The target is a C39 peptidase from Deinococcus, or possibly one domain of that protein. Its binding site is a largely hydrophobic surface built from strands, helices and the loops between them, and the binder is a nanobody. Every structure and binding outcome described here comes from computation, and none from experiment.

Target sequence: MTAQAIVDFAPKVGMEARLYAGGSLDTVRTVIRLGLPLIARQSHIPRAGTVIPHWRVVVGYDDVRQQVYLMDPLLGDVQMSYSDFTRVWADHREQFALLYPPSWRVRAQQATG

Starting nanobody: QVQLQESGGGLVQPGGSLRLSCAASGDVSSIFTVGWYRQSPGKQRELVATILINGFTDHVYSVKGRFTISRENAKNAWYLQMNSLKPEDTGVYYCHAFSLFSGESWGQGTQVTVSS

Residues are numbered sequentially along each chain, without an antibody numbering scheme. At the outset, CDR1 lies against the target's G35 to P37 loop and nearby strand residues, CDR2 covers its I32, R33 and V59 to Y61, and CDR3 reaches its F9, M15, P37, L99, P101, S103 and W104. Each step alters the working design, meaning the best one so far.

## Step 1: F32I/F56G

With F32I/F56G in the binder, predicted binding goes down. F32 in CDR1 had rested on the target's L36, P37, V57 and V59, and F56 in CDR2 on its I32, G60 and Y61. The variant cannot be placed reliably. Losing either ring could leave hydrophobic surface uncovered, and both swaps are dropped.

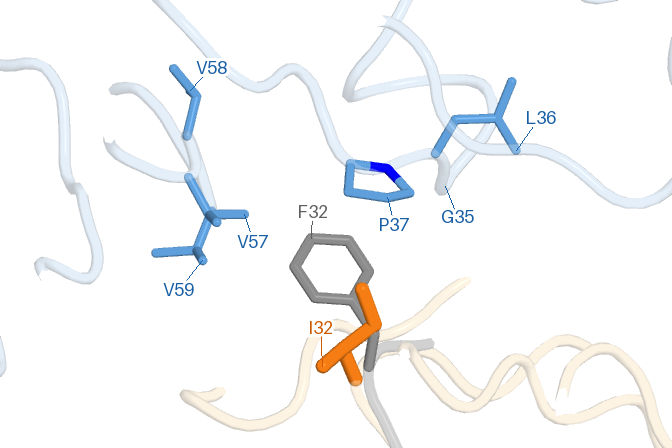
F32I laid onto the earlier pose near target L36, P37, V57 and V59, with the old side chain gray, the new one orange and target residues blue. Here and below, any dashes link polar atoms that lie close in one sampled model; a bond that most other predictions lack is treated as absent in the text.

## Step 2: L100G/E104D

The binder bearing L100G/E104D is predicted to hold the target far less well than the working design. In CDR3, L100 had touched target P37, while E104 lay against P101 and hydrogen-bonded to S103 and W104. No dependable pose emerges. Glycine may loosen the loop, or the shorter aspartate may fall short of its partners.

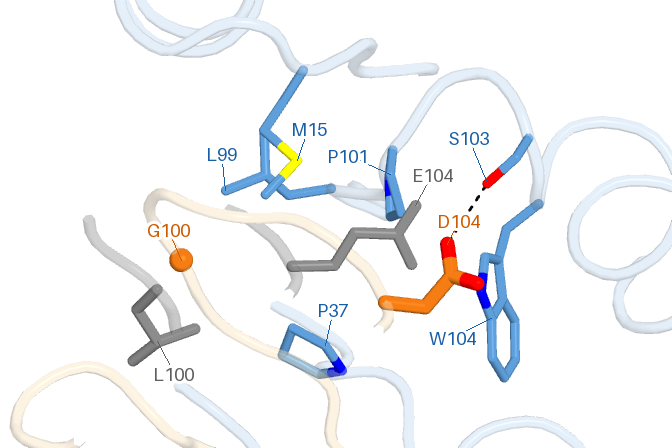
L100G/E104D with target P37, P101, S103 and W104.

## Step 3: F56I

Engineered into the working design, F56I loosens predicted binding. The contacts with target I32, G60 and Y61 give way to an uncertain pose. Since isoleucine is also hydrophobic, the size or flatness of the ring probably matters.

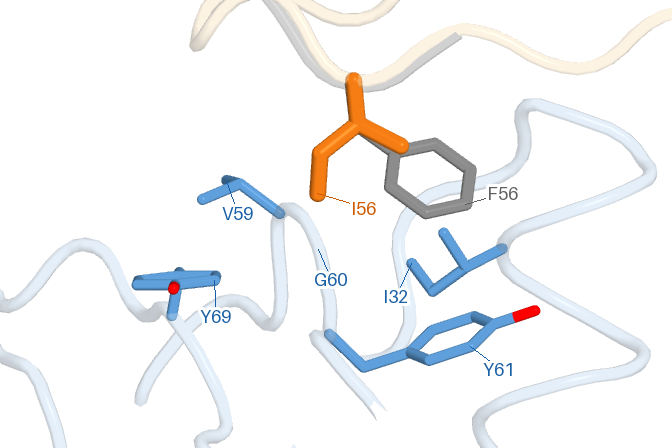
F56I laid onto the earlier pose beside target I32, G60 and Y61.

## Step 4: N54L/G103A

All told, the N54L/G103A variant is expected to bind more weakly. N54 in CDR2 had sat against target V59, and G103 in CDR3 only grazed V13 and M15. Leucine removes a polar group and alanine restricts the backbone, but without a trustworthy pose the cause stays open.

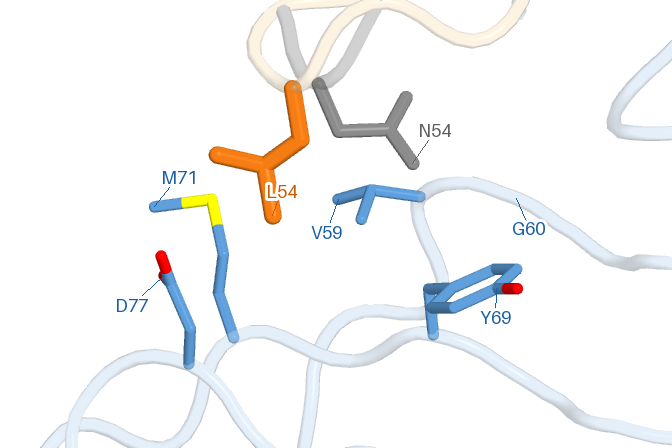
N54L near target V59, G60 and M71.

## Step 5: F101Y/E104L

Introduced into CDR3, F101Y/E104L produces a loss in predicted binding. The nanobody also docks differently. Residue 101 leaves target F9 to meet P73 and hydrogen-bond to target H54, while residue 104 abandons P101, S103 and W104 for F9 and K12. Leucine cannot make the glutamate's hydrogen bonds, which may contribute to the move.

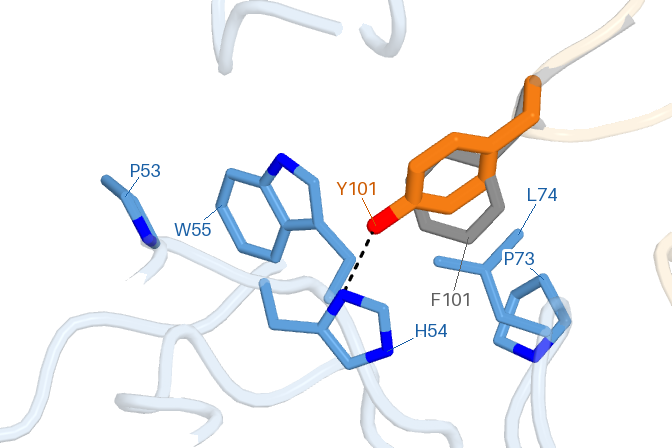
F101Y near target H54 and P73, with the old binder laid onto the new pose.

## Step 6: F98L

The F98L swap boosts predicted affinity and is carried forward. In CDR3, the phenylalanine had contacted target M15, P37, L99 and P101. Leucine keeps M15 and P101, gives up the others and picks up L36, while binder F101 now reaches target V13. A smaller, more flexible hydrophobic side chain may let the loop settle more comfortably.

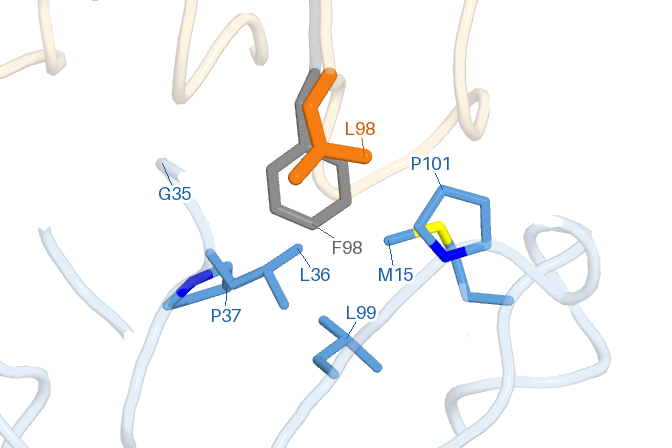
F98L among target M15, L36, P37, L99 and P101.

## Step 7: N54S/S102R

With N54S/S102R added, predicted binding goes up, and both swaps join the working design. Serine 54 retains the contact with target V59 and adds a hydrogen bond to its backbone. Residue 102 in CDR3 merely brushes target V13 before and after. The new bond is a plausible explanation, though neither swap is tested alone.

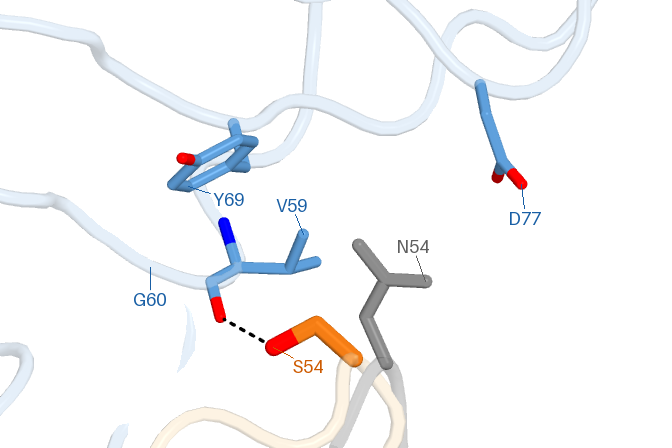
N54S beside target V59 and G60.

## Step 8: F56I

The updated binder bearing F56I is predicted to stick far less well than the working design. Isoleucine still meets target G60 and Y61 but misses I32. Binder L52 slips from target V59 toward G35, and binder E104 loses its hydrogen bond to W104. The ring therefore seems to steady contacts well beyond its own.

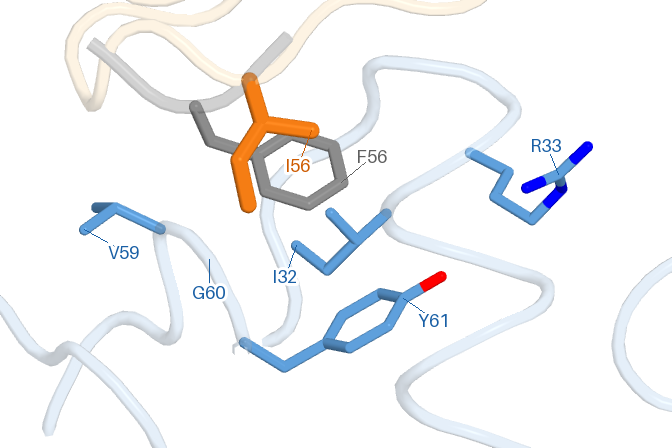
F56I with target I32, G60 and Y61.

## Step 9: F32W/L52I

Engineered together, F32W/L52I sharply loosens predicted binding. Tryptophan covers the same target P37, V57 and V59 as phenylalanine did. At CDR2 position 52, isoleucine keeps target I32 but exchanges V59 for G35. Crowding by the larger ring and the lost V59 contact are both possible causes.

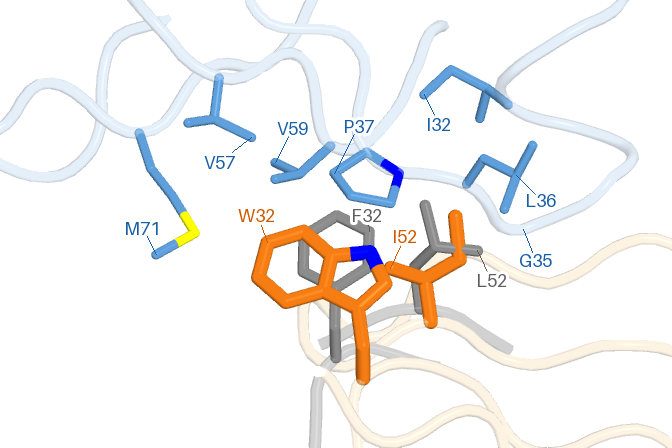
F32W/L52I among target I32, G35, P37, V57 and V59.

## Step 10: I53V/S99N

Overall, the I53V/S99N variant is expected to bind about as well as the working design, and is not retained. Residue 53 in CDR2 only skims target V59 and M71, and residue 99 in CDR3 only skims M15, with either side chain. Such marginal contacts apparently tolerate modest changes.

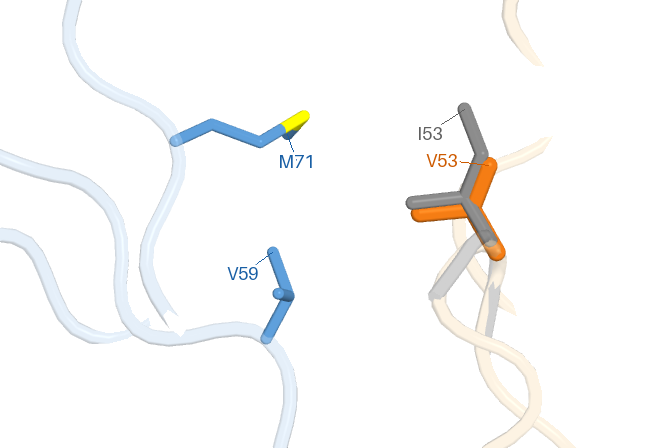
I53V near target V59 and M71.

## Step 11: D58E/L98F

Introduced into the working design, D58E/L98F produces a large loss in predicted binding. The longer glutamate in CDR2 still touches target R33 but lacks the aspartate's salt bridge. Phenylalanine 98 adds P37 to the contacts with target M15 and P101. Step 6 suggests that restoring this ring accounts for some of the loss, although the pair cannot be separated here.

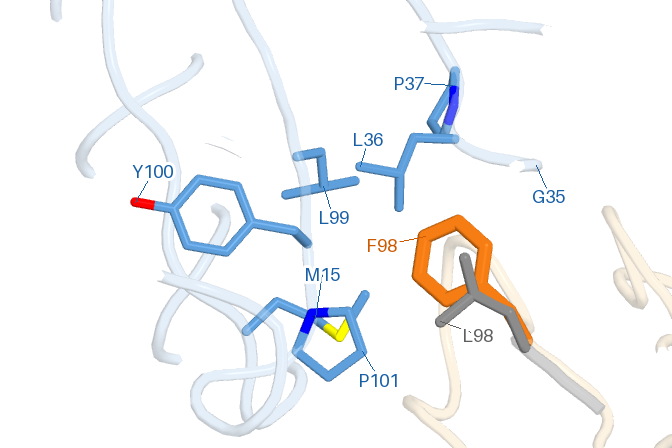
L98F beside target M15, P37 and P101.

## Step 12: T33V

The T33V swap severely compromises predicted affinity. In CDR1, threonine had nestled against target G35 and hydrogen-bonded to its backbone. Valine has nearly the same shape but no hydroxyl, and it ends up on target F9 and V13 in a different pose. That hydrogen bond probably helps position the whole nanobody.

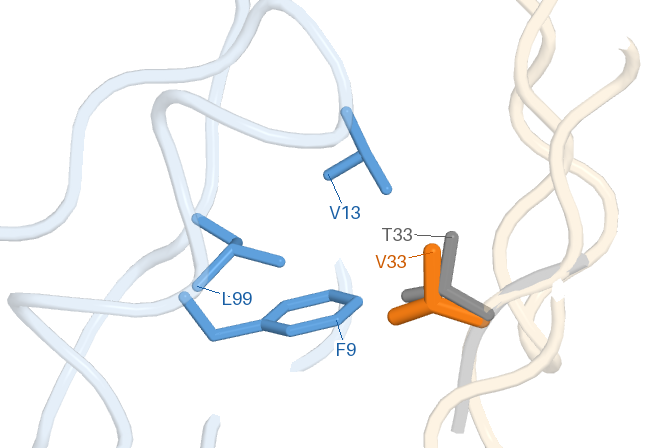
T33V near target F9 and V13, with the old binder laid onto the new pose.

## Step 13: S54H/D58N

When S54H/D58N is made in CDR2, predicted binding falls. Histidine stays on target V59 and reaches M71, but trades the backbone hydrogen bond for one to D77. Asparagine replaces the salt bridge to target R33 with a bond to that residue's backbone. The new interactions apparently do not compensate, and either swap could be responsible.

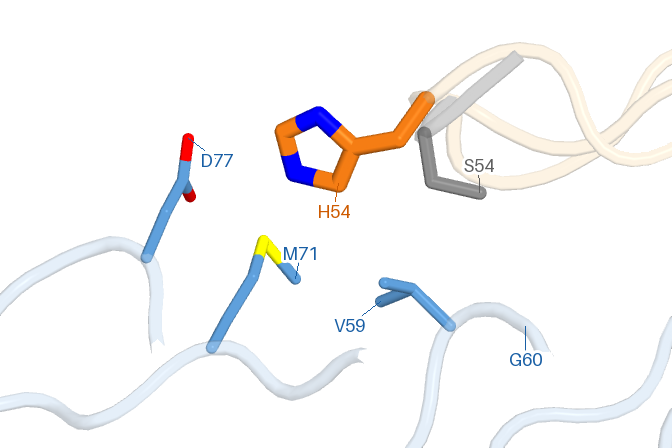
S54H with target V59, M71 and D77.

## Step 14: T33V/L98F

The binder bearing T33V/L98F is modelled as binding far worse than the working design. The pose again changes, with residue 33 moving from target G35 to F9 and V13, and residue 98 from M15 and P101 to M1 and F9. T33V alone caused a similar displacement, so the missing hydroxyl may be explanation enough.

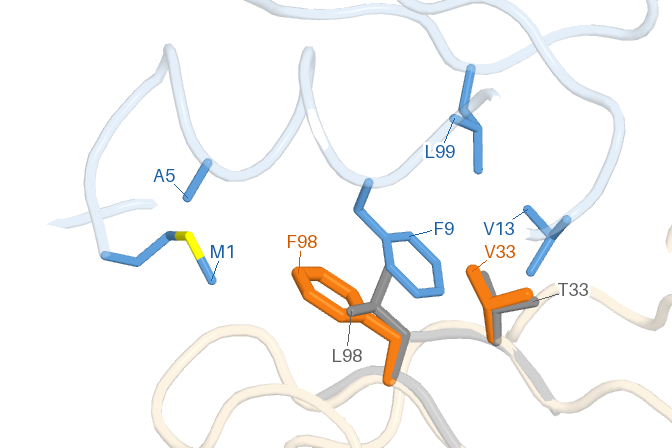
T33V/L98F near target M1, F9 and V13, with the old binder laid onto the new pose.

## Step 15: F56L

Placed in the working design, F56L greatly loosens predicted binding. Leucine keeps target Y61 but loses I32 and G60. As with isoleucine, binder L52 parts from V59 and binder E104 loses its bond to W104. Neither aliphatic side chain seems able to span this patch as the ring does.

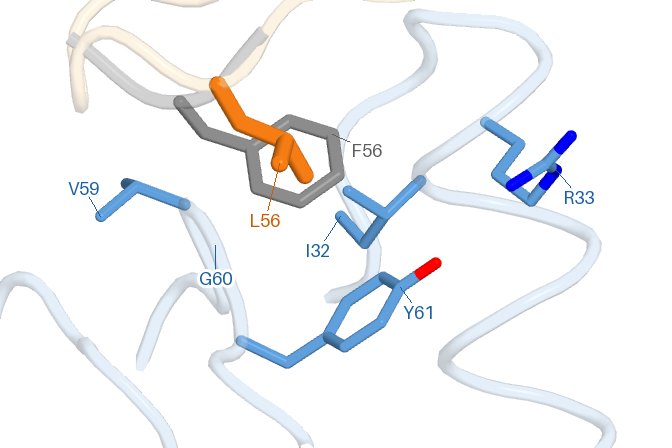
F56L beside target I32, G60 and Y61.

## Step 16: L100F

On balance, the L100F variant is expected to bind much as the working design does, so leucine stays. By now this CDR3 leucine only lightly touches target V13, P37 and L99. Phenylalanine sits more firmly on L99, suggesting room for a ring but little to gain from it.

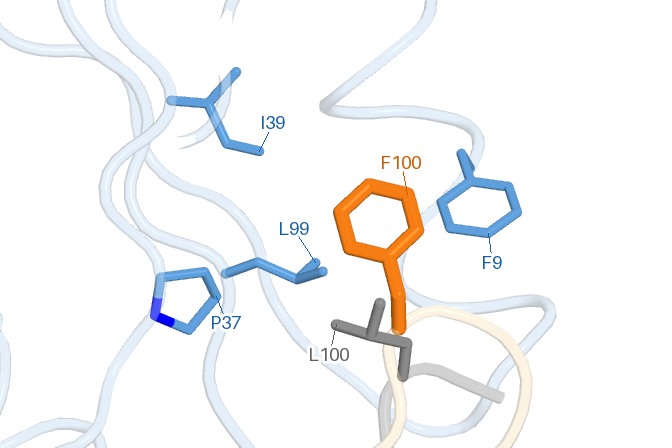
L100F near target P37 and L99.

## Step 17: L98P

Introduced into CDR3, L98P produces a steep loss in predicted binding. Residue 98 leaves target M15 and P101 for F9 and V13 as the nanobody adopts another pose. Proline has less reach and constrains the backbone, so it may distort the loop as well as vacate the leucine's place.

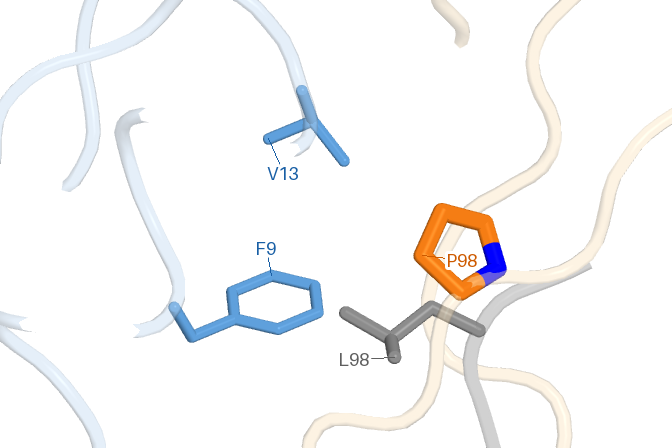
L98P near target F9 and V13, with the old binder laid onto the new pose.

## Step 18: D58S

The D58S swap leaves predicted affinity roughly intact and is not adopted. Serine remains against target R33 without a salt bridge, while binder T50 gains a hydrogen bond to the R33 backbone. The salt bridge thus appears dispensable, perhaps because the new bond compensates. Its loss alone is unlikely to explain steps 11 and 13.

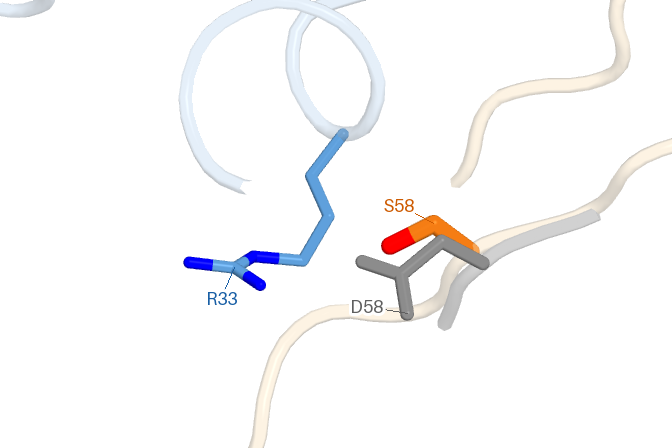
D58S beside target R33.

## Step 19: E104K

With E104K in the binder, predicted binding drops sharply. The glutamate had rested on target P101 and hydrogen-bonded to S103 and W104, whereas the lysine variant finds no reliable pose. Lysine reverses the charge and cannot accept hydrogen bonds, which probably removes an anchor for CDR3.

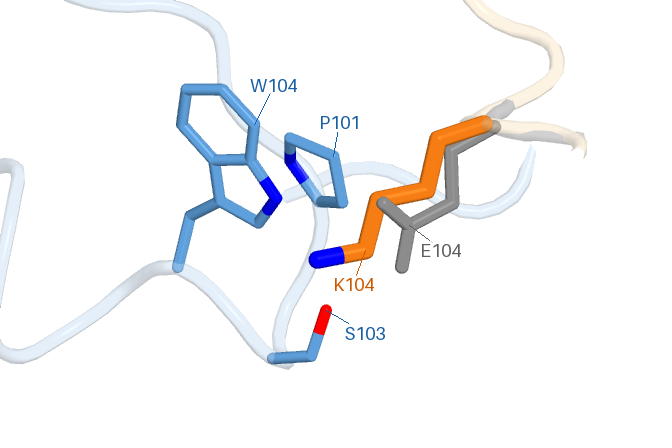
E104K laid onto the earlier pose near target P101, S103 and W104.

## The resulting design

The best design is the one reached in step 7, carrying N54S/F98L/S102R. It is predicted to bind far better than the starting nanobody, and its modelled interface is of moderate confidence.

Final nanobody: QVQLQESGGGLVQPGGSLRLSCAASGDVSSIFTVGWYRQSPGKQRELVATILISGFTDHVYSVKGRFTISRENAKNAWYLQMNSLKPEDTGVYYCHALSLFRGESWGQGTQVTVSS

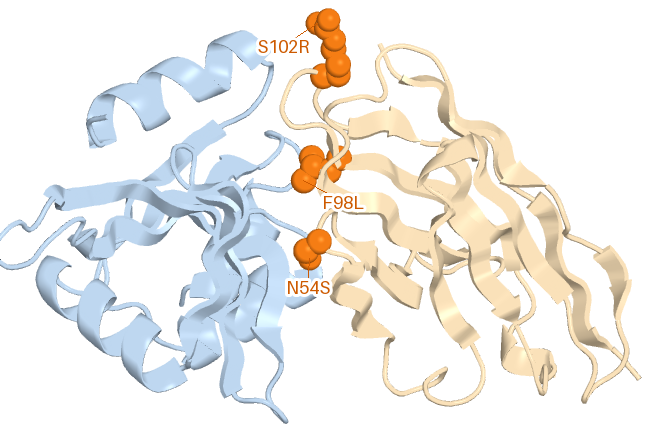
The final complex, with the target pale blue, the binder pale orange and side chains that differ from the start as orange spheres.

## What the target wants

The predictions favor hydrophobic side chains of the proper shape, held in place by polar anchors. Binder position 56 wants phenylalanine across target I32, G60 and Y61, and position 98 prefers leucine against M15 and P101. The anchors are binder T33, bonded to the target G35 backbone, and binder E104, bonded to S103 and W104.

A small hydrogen-bonding serine at binder position 54 appears to suit the V59 backbone, though it was introduced only alongside R102. Binder F32, L52 and F101 supply further hydrophobic contact and are sensible to keep, with the caveat that each was changed only in a pair. Binder H96, against target W104, remains untested. Positions 53, 58, 99 and 100 allow some latitude, accepting valine, serine, asparagine and phenylalanine respectively.

The predictions argue against aliphatic replacements for the ring at 56, removing the hydroxyl at 33, phenylalanine or proline at 98, and a positive charge at 104.